Exploring a minibinder interface with a DUF2442 protein

The starting design is an 87-residue minibinder that lays its first helix across a DUF2442 domain-containing protein from Alphaproteobacteria. All structures and outcomes here come from calculation, and none has been measured experimentally.

Target sequence: MRGDIPVVTNVRVLGARTLRARFAGDRRDYDLDLSGLIARSKHFEPLMHDAETFAKIEIVDDGLGVAWPVKTKWGRLDLSGSTLRRIAEEQLPMSGADFSQWRTNLGLSLTEAAKLLGVGRRTIMGYVKRDELPPLVAIACRALARDKHLLAAHYVPVRKAARRALA

Starting design: MTRVYVSKNYFRIEDEDGNVYYELAAKDGEFTEKQAKGAKHLFKDFLTIPADNEDDIEIYNLDDNGTELSPKELLKYFDELIELLKQ

Modelled complex:
């Protein structure tokens, strides 16, 4: 199996730590808030209070990355298209339709999904109908889809189906 | 211990539990220039985000019988590979 790095085709600064990005083969724009990345990474700390330097972001290597004019011990401060795309996708709202697709992709029944997420059946049914899920639910769903060991750690087997009554 | 594997046609970063952070493989033959640049960018992401402990990385050069590289040696490896592939 092999992966390709998303190619950044356009980037525009929207604020002190926010930008709008577009990727090859994708018609939508993504608005990204990089405040979390900057706050949690020692190498990005120079951008925390320097909106002027943040705004000097440029696309490098034909869209394989973006870079800032900041020197680190590893060279120029940069991010791959892959990291930008992942942040963009994590910051998207998650809809009830996205939740249904997530459940189907993992092969989970509604009961299994409810037990996995630690919520009641009526709560799961509510998620399916929402335009936007609570951020906590979106984070959990995306983490469980990405990490098979996390999924296995939280999965609760359902009992073999009892003889089904005609209802 | 994070483990990184590299060759002229393969690149992978995995965590201590065997979860793959990144994996890139050439279709046939060696990496293209674009693929080598991409692998370098992915490796630099890992070094800078989320400010991981760089001391807990093992890097193996599969082209050289699994000889261990430092992070700076891997960056140099990519730079040399990219230069070679420019033609």
């Amino acid at each position: 199996m092999r992966g390709d790095i998303p190619v950044v085709t356009n980037v525009r600064v929207l604020g002190a730590r926010t930008l709008r990005a577009r990727f090859a083969g994708d018609r939508r724009d993504y608005d990204l808030d990089l405040s979390g990345l900057i706050a949690r990474s020692k190498h990005f700390e120079p951008l925390m209070h320097d909106a002027e330097t943040f705004a000097k972001i440029e696309i490098v290597d034909d869209g394989l990355g973006v870079a800032w004019p900041v020197k680190t011990k590893w060279g120029r401060l940069d991010l791959s298209g892959s990291t930008l795309r992942r942040i963009a996708e994590e910051q998207l709202p998650m809809s009830g339709a996205d939740f249904s697709q997530w459940r189907t992709n993992l092969g989970l029944s509604l009961t299994e999904a409810a037990k996995l997420l630690g919520v009641g059946r009526r709560t799961i049914m509510g998620y399916v109908k929402r335009d936007e899920l609570p951020p906590l639910v979106a984070i959990a769903c995306r983490a469980l889809a990405r990490d098979k060991h996390l999924l296995a750690a939280h999965y609760v087997p359902v009992r073999k189906a009892a003889r089904r009554a005609l209802a | 211990m994070t483990r990184v594997y590299v060759s002229k046609n393969y690149f992978r970063i995995e965590d201590e539990d065997g979860n793959v952070y990144y994996e890139l493989a050439a279709k046939d033959g060696e990496f293209t220039e674009k693929q080598a640049k991409g692998a370098k960018h992915l490796f630099k992401d890992f070094l800078t985000i989320p400010a991981d402990n760089e001391d807990d990385i093992e890097i193996y050069n599969l082209d050289d019988n699994g000889t261990e590289l430092s992070p700076k040696e891997l960056l140099k490896y990519f730079d040399e590979l990219i230069e070679l592939l420019k033609q």

Along that helix, binder K34, K37 and H41 meet the target around D61 and L64. Binder K44 pairs with target D78, D45 hydrogen bonds to target S80 and T83, and I49 rests among target L37, F44 and L79. Binder L47, E54 and part of the second helix gather around target W74. Each variant is compared with its parent, the best design so far.

What happens with K34→M + L47→I? In the parent, K34 lies against target L64 and L47 against target W74, both on the first helix.

Result: The pair is predicted to be neutral, so the parent stays. M34 and I47 keep the same partners, suggesting that these contacts need some nonpolar surface more than a particular side chain.

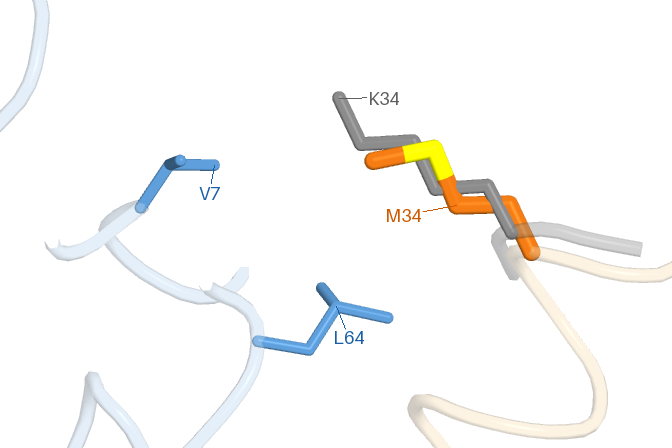
K34→M near target V7 and L64, with the old side chain in gray, the new one in orange and target residues in blue. These views use one predicted model apiece and draw its polar contacts as dashes; some don't hold up in repeat predictions, and the text doesn't count them.

How does K27→R + A39→R + D45→E fare? Loop residue K27 has no stable partner, and helical A39 only grazes target I5. D45 hydrogen bonds to the backbone and side chain of target S80, and to T83.

Result: The variant scores far below the parent and is dropped. The calculation cannot place it reliably on the target. Glutamate keeps the charge but may overshoot the hydrogen bonds, and arginine may crowd position 39. The effects cannot be separated.

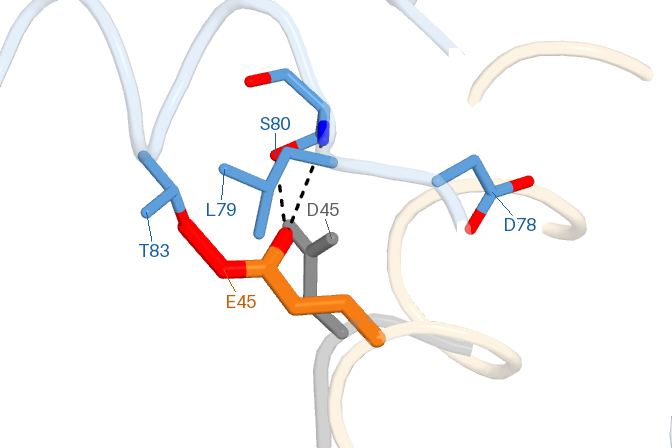
D45→E beside target D78, L79, S80 and T83.

What does E23→D + K34→E + E54→D do? E23, on the third strand, brushes the target's N-terminus. K34 touches target L64, and loop residue E54 touches target W74.

Result: The calculation finds little difference, and the parent is kept. D23 has no lasting contact, while D54 stays by W74 and adds a salt bridge to target K73. E34 still meets L64 despite its reversed charge, probably through its nonpolar stem.

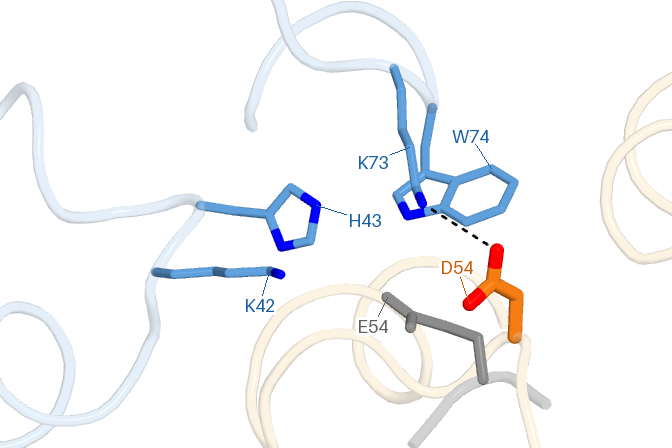
E54→D with target K42, H43, K73 and W74.

What about E23→G + K72→R? E23 has only its faint N-terminal contact, and K72, on the second helix, leans against target W74.

Result: These substitutions are predicted to be harmless but bring no gain, and are not kept. G23 skims target M1. R72 remains against W74 and hydrogen bonds to the backbone of target K73, while binder K37 loses its salt bridge to target D61. These changes may offset each other, or both may matter little.

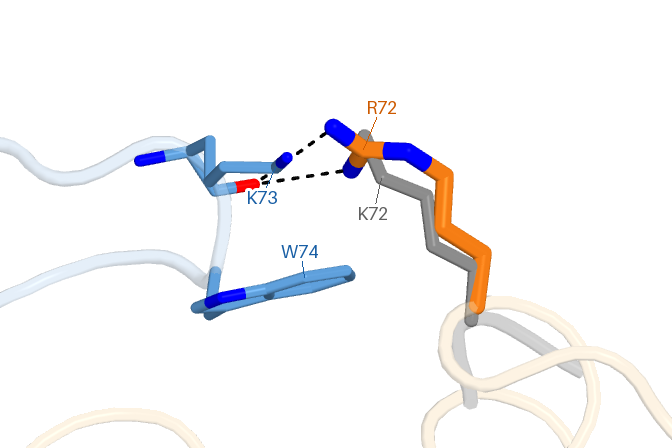
K72→R next to target K73 and W74.

How does the design respond to D45→Y + L75→A? D45 bonds to target S80 and T83, and L75, on the second helix, touches target W74.

Result: The variant underperforms badly in silico, has no dependable bound position and is discarded. A tyrosine ring is probably too bulky for the aspartate's polar site, though alanine also removes nonpolar surface near W74 and could contribute.

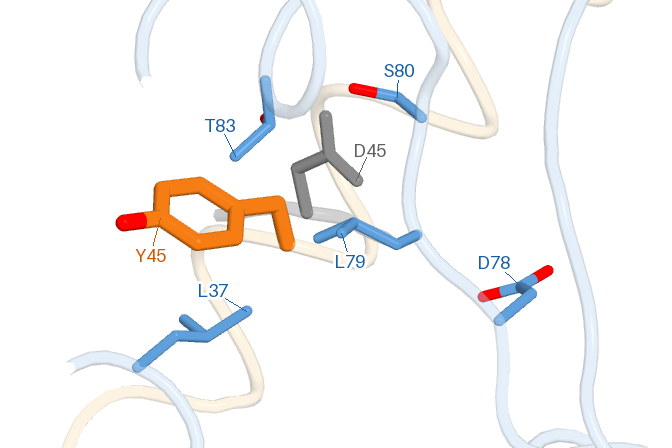
D45→Y among target L37, D78, L79, S80 and T83.

What follows from K27→H + K34→D? K27 sits in a loop without a regular partner, and K34 lies against target L64.

Result: The variant scores level with the parent, which stays. H27 remains uninvolved. D34 still touches L64 but brings its negative charge near target D62, and binder K37 again loses its salt bridge to target D61. This edge of the interface seems forgiving about charge.

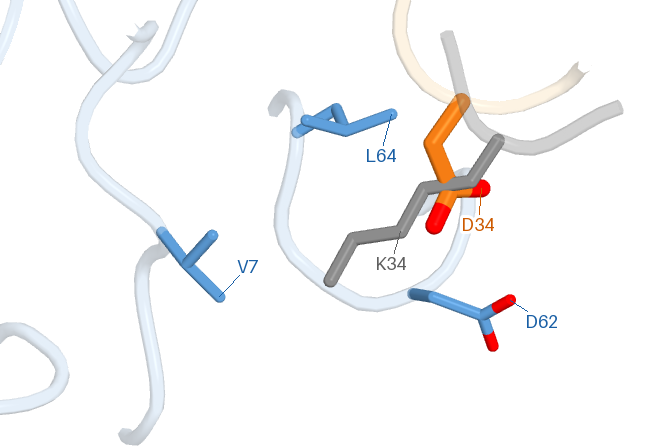
K34→D near target V7, D62 and L64.

What is the effect of N19→W + K27→E + L47→F? Loop residue N19 hydrogen bonds to target H149, K27 has no partner, and L47 touches target W74.

Result: The combination is predicted to be deleterious and is set aside. W19 keeps a hydrogen bond to H149 and lies against both it and target K148, while E27 stays free. F47 loses steady contact with W74. A rigid ring may fit there less well than leucine or isoleucine, although this variant does not isolate it.

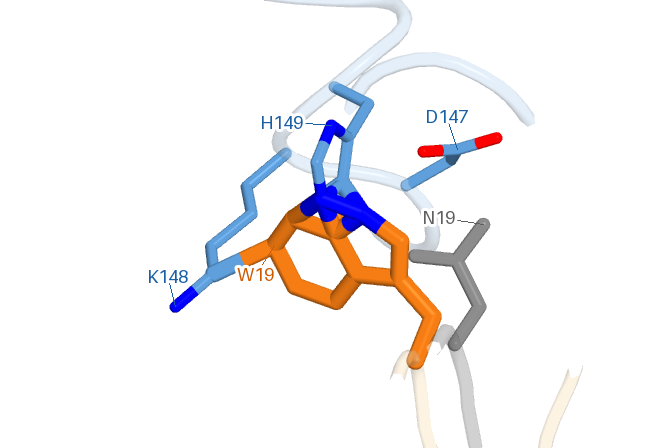
N19→W beside target D147, K148 and H149.

How does K34→R + N53→K compare? K34 touches target L64, while loop residue N53 has no consistent target contact.

Result: This variant outperforms the parent in silico and replaces it. R34 keeps the L64 contact and hydrogen bonds to the backbone of target D62, while K53 finds no partner. Elsewhere, binder D17 meets target H149 as N19 loses its bond there. Arginine's long stem and hydrogen-bonding tip offer a plausible explanation, but K53 may contribute indirectly.

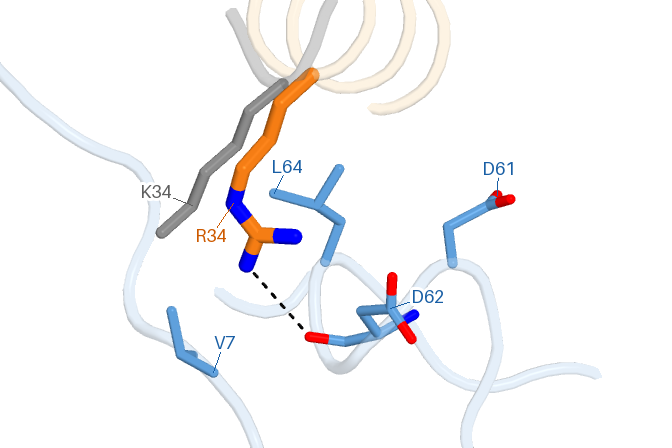
K34→R with target V7, D61, D62 and L64.

What comes of L47→I + I49→V? In the new parent, L47 touches target W74, and I49, at the end of the first helix, contacts target L37, L79 and T83.

Result: The calculation neither favors nor disfavors the pair, so the parent stands. I47 stays against W74, and the shorter V49 retains only L37. A smaller branched, nonpolar side chain is apparently enough here.

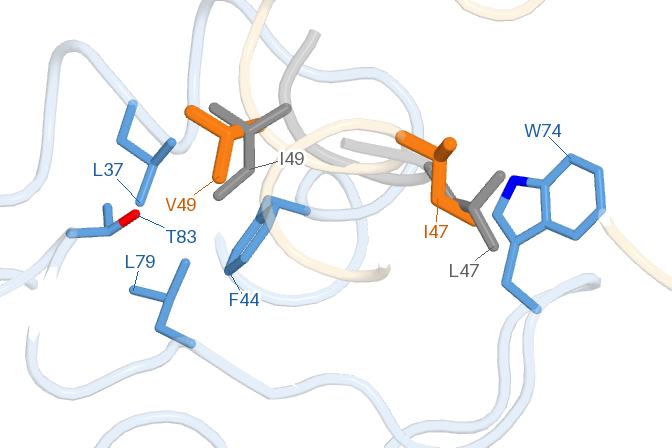
L47→I + I49→V with target L37, F44, W74, L79 and T83.

Where does N19→R + A51→P lead? Both positions are in loops. N19 now only grazes target K148 and H149, and A51 has no steady partner in this parent.

Result: The pair is predicted to be beneficial and is carried forward. R19 lies against H149. P51 makes no stable contact itself, but neighboring P50 settles against target S41, and binder K44 gains contact with target W74, including a hydrogen bond to its backbone. Arginine's reach may help, as may a loop stiffened by proline.

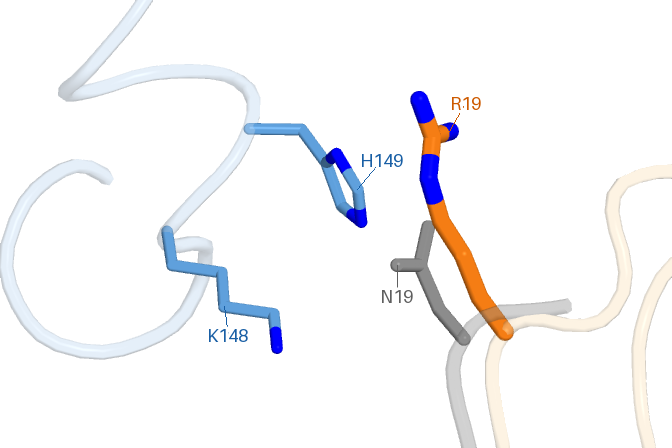
N19→R near target K148 and H149.

What happens with P50→Q + D52→W in the loop after the first helix? P50 rests against target R40 and S41, and D52 lightly brushes target K42 and H43.

Result: The predicted effect is neutral, and neither substitution is retained. Q50 loses the proline's contacts, while W52 reaches target W74. Binder K44 lets go of W74, and binder E54 loses a salt bridge to target K42, so the new aromatic contact may merely compensate for losses.

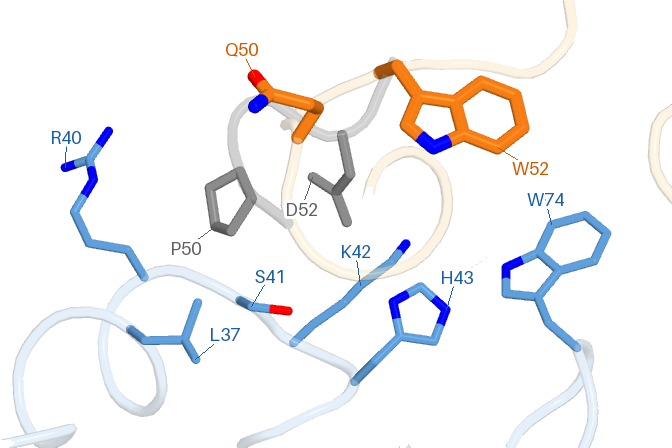
P50→Q + D52→W with target R40, S41, K42, H43 and W74.

How does P50→W + E54→V + Y77→W fare? P50 touches target R40 and S41. E54 forms salt bridges with target K42 and K73 and touches W74. Y77, on the second helix, has no regular target contact.

Result: The variant scores above the parent and takes its place. Neither new tryptophan contacts the target steadily, and V54 keeps only W74. Elsewhere, binder L24 meets target I5, A25 forms a backbone hydrogen bond with target M1, and Q35 touches target G3, while R19 leaves target H149 and K37 leaves target D61. The contacts at the substituted positions do not explain the gain, which may reflect a shift toward the target's N-terminus.

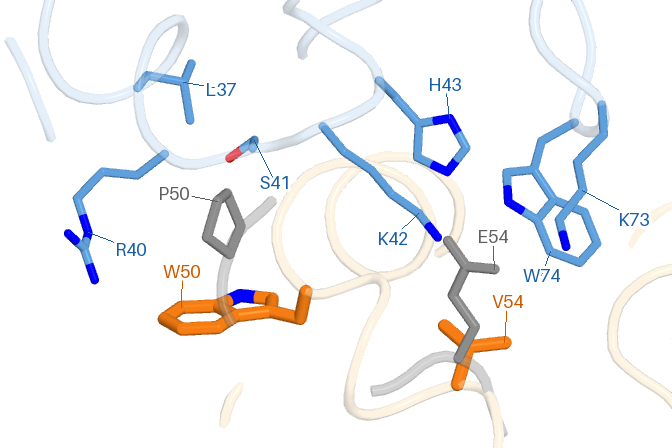
P50→W + E54→V with target R40, S41, K42, H43, K73 and W74.

What does A26→M + K37→V + P71→F do? Loop residue A26 skims target R2, K37 now lies against target L64, and P71, on the second helix, touches target W74.

Result: The calculation strongly disfavors this variant, and the parent stays. M26 meets target M1, V37 touches target D61 and L64, and F71 remains against W74. Binder A25 shifts its backbone bond from M1 to R2, while Q35 loses target G3 and H41 loses target S80. The contacts do not clearly explain so large a drop, though valine's poor helix propensity or the added bulk could disturb the fit.

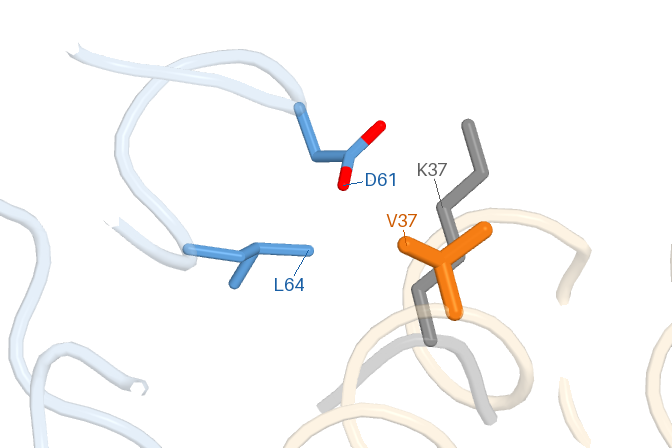
K37→V beside target D61 and L64.

What about A26→I + R34→G? A26 has its faint contact with target R2, and R34 touches target L64 and bonds to the backbone of target D62.

Result: The pair is predicted to be harmful and is not kept. I26 has no stable partner. G34 loses the hydrogen bond and hardly reaches L64, and binder L24 and Q35 lose target I5 and G3. Every other residue tried at 34 kept the L64 contact, so having no side chain may be costly, especially as glycine also loosens helices. I26 could share the blame.

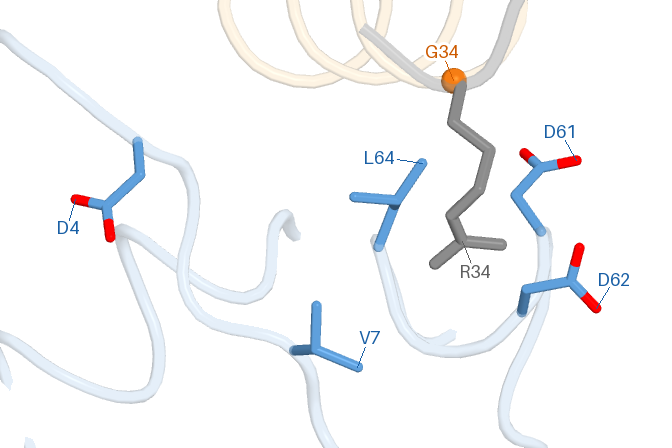
R34→G near target D4, V7, D61, D62 and L64.

How does the design respond to K37→F + D45→I? K37 touches target L64, and D45 hydrogen bonds to target S80 and T83.

Result: The variant falls far below the parent in silico, with no trustworthy placement, and is dropped. Isoleucine's side chain cannot make the aspartate's hydrogen bonds. Replacements of D45 with E, Y and I all accompany a large loss, suggesting that both its length and its polarity matter, although it is never changed alone.

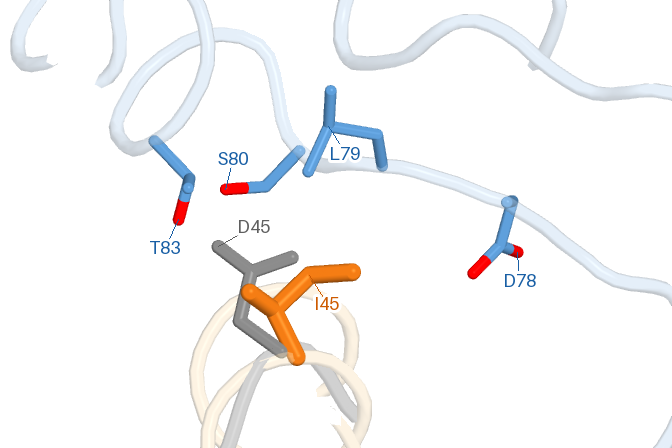
D45→I beside target D78, L79, S80 and T83.

What is the effect of Q35→A + I49→H? Helical Q35 touches target G3. I49 nestles against target L37 and L79, and its backbone hydrogen bonds to target S41.

Result: The pair is predicted to be highly deleterious, so the parent remains. A35 loses G3, and H49 touches only target T83. Binder A25 also loses its bond to target M1, and P51 loses a contact with target H43. A polar ring probably suits this nonpolar patch less well than isoleucine or valine, though the loss at 35 may add to the damage.

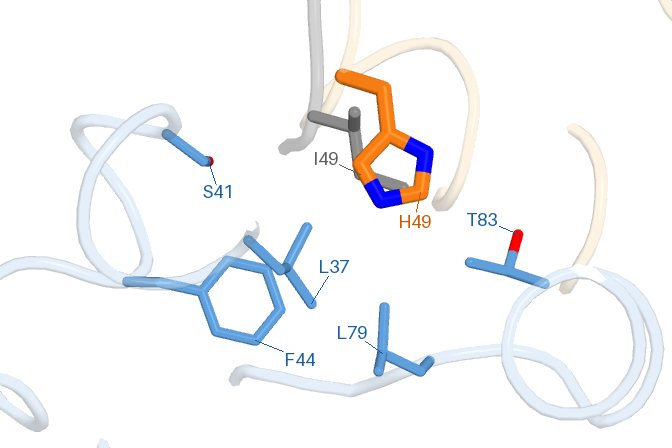
I49→H among target L37, S41, F44, L79 and T83.

The best design overall carries N19→R + K34→R + P50→W + A51→P + N53→K + E54→V + Y77→W. It scores far above the starting design, and its interface is predicted with confidence.

Final design: MTRVYVSKNYFRIEDEDGRVYYELAAKDGEFTERQAKGAKHLFKDFLTIWPDKVDDIEIYNLDDNGTELSPKELLKWFDELIELLKQ

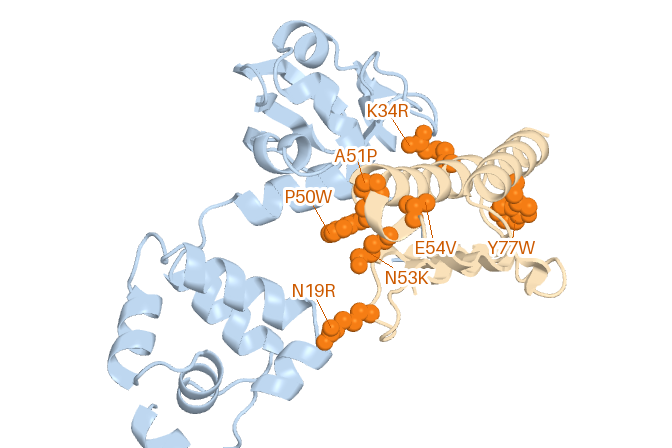
The final complex, with the target in pale blue, the binder in pale orange and side chains that differ from the start as orange spheres.

For this target, the predictions favor a helix with a precise polar center. Binder D45 supplies a short hydrogen-bond acceptor for target S80 and T83, flanked by H41 bonding to target D61 and K44 pairing with target D78. The latter two were never varied, so their importance is inferred from contacts alone.

Around that center, the calculation favors branched nonpolar residues: isoleucine or valine at binder position 49 for the target L37 patch, and leucine or isoleucine at 47 against target W74, which binder V54, P71 and K72 also touch. Position 34 tolerates varied side chains against target L64, with arginine adding a bond to the D62 backbone. In the final model, binder R19 pairs with target D147, while L24, A25 and Q35 engage the target's N-terminus.

The predictions argue against replacing D45 and urge caution with histidine at 49, phenylalanine at 47, glycine at 34, valine or phenylalanine at 37, and larger residues at 26, though each was tested only alongside other substitutions. Peripheral salt bridges appear dispensable, and an added contact does not by itself improve predicted binding.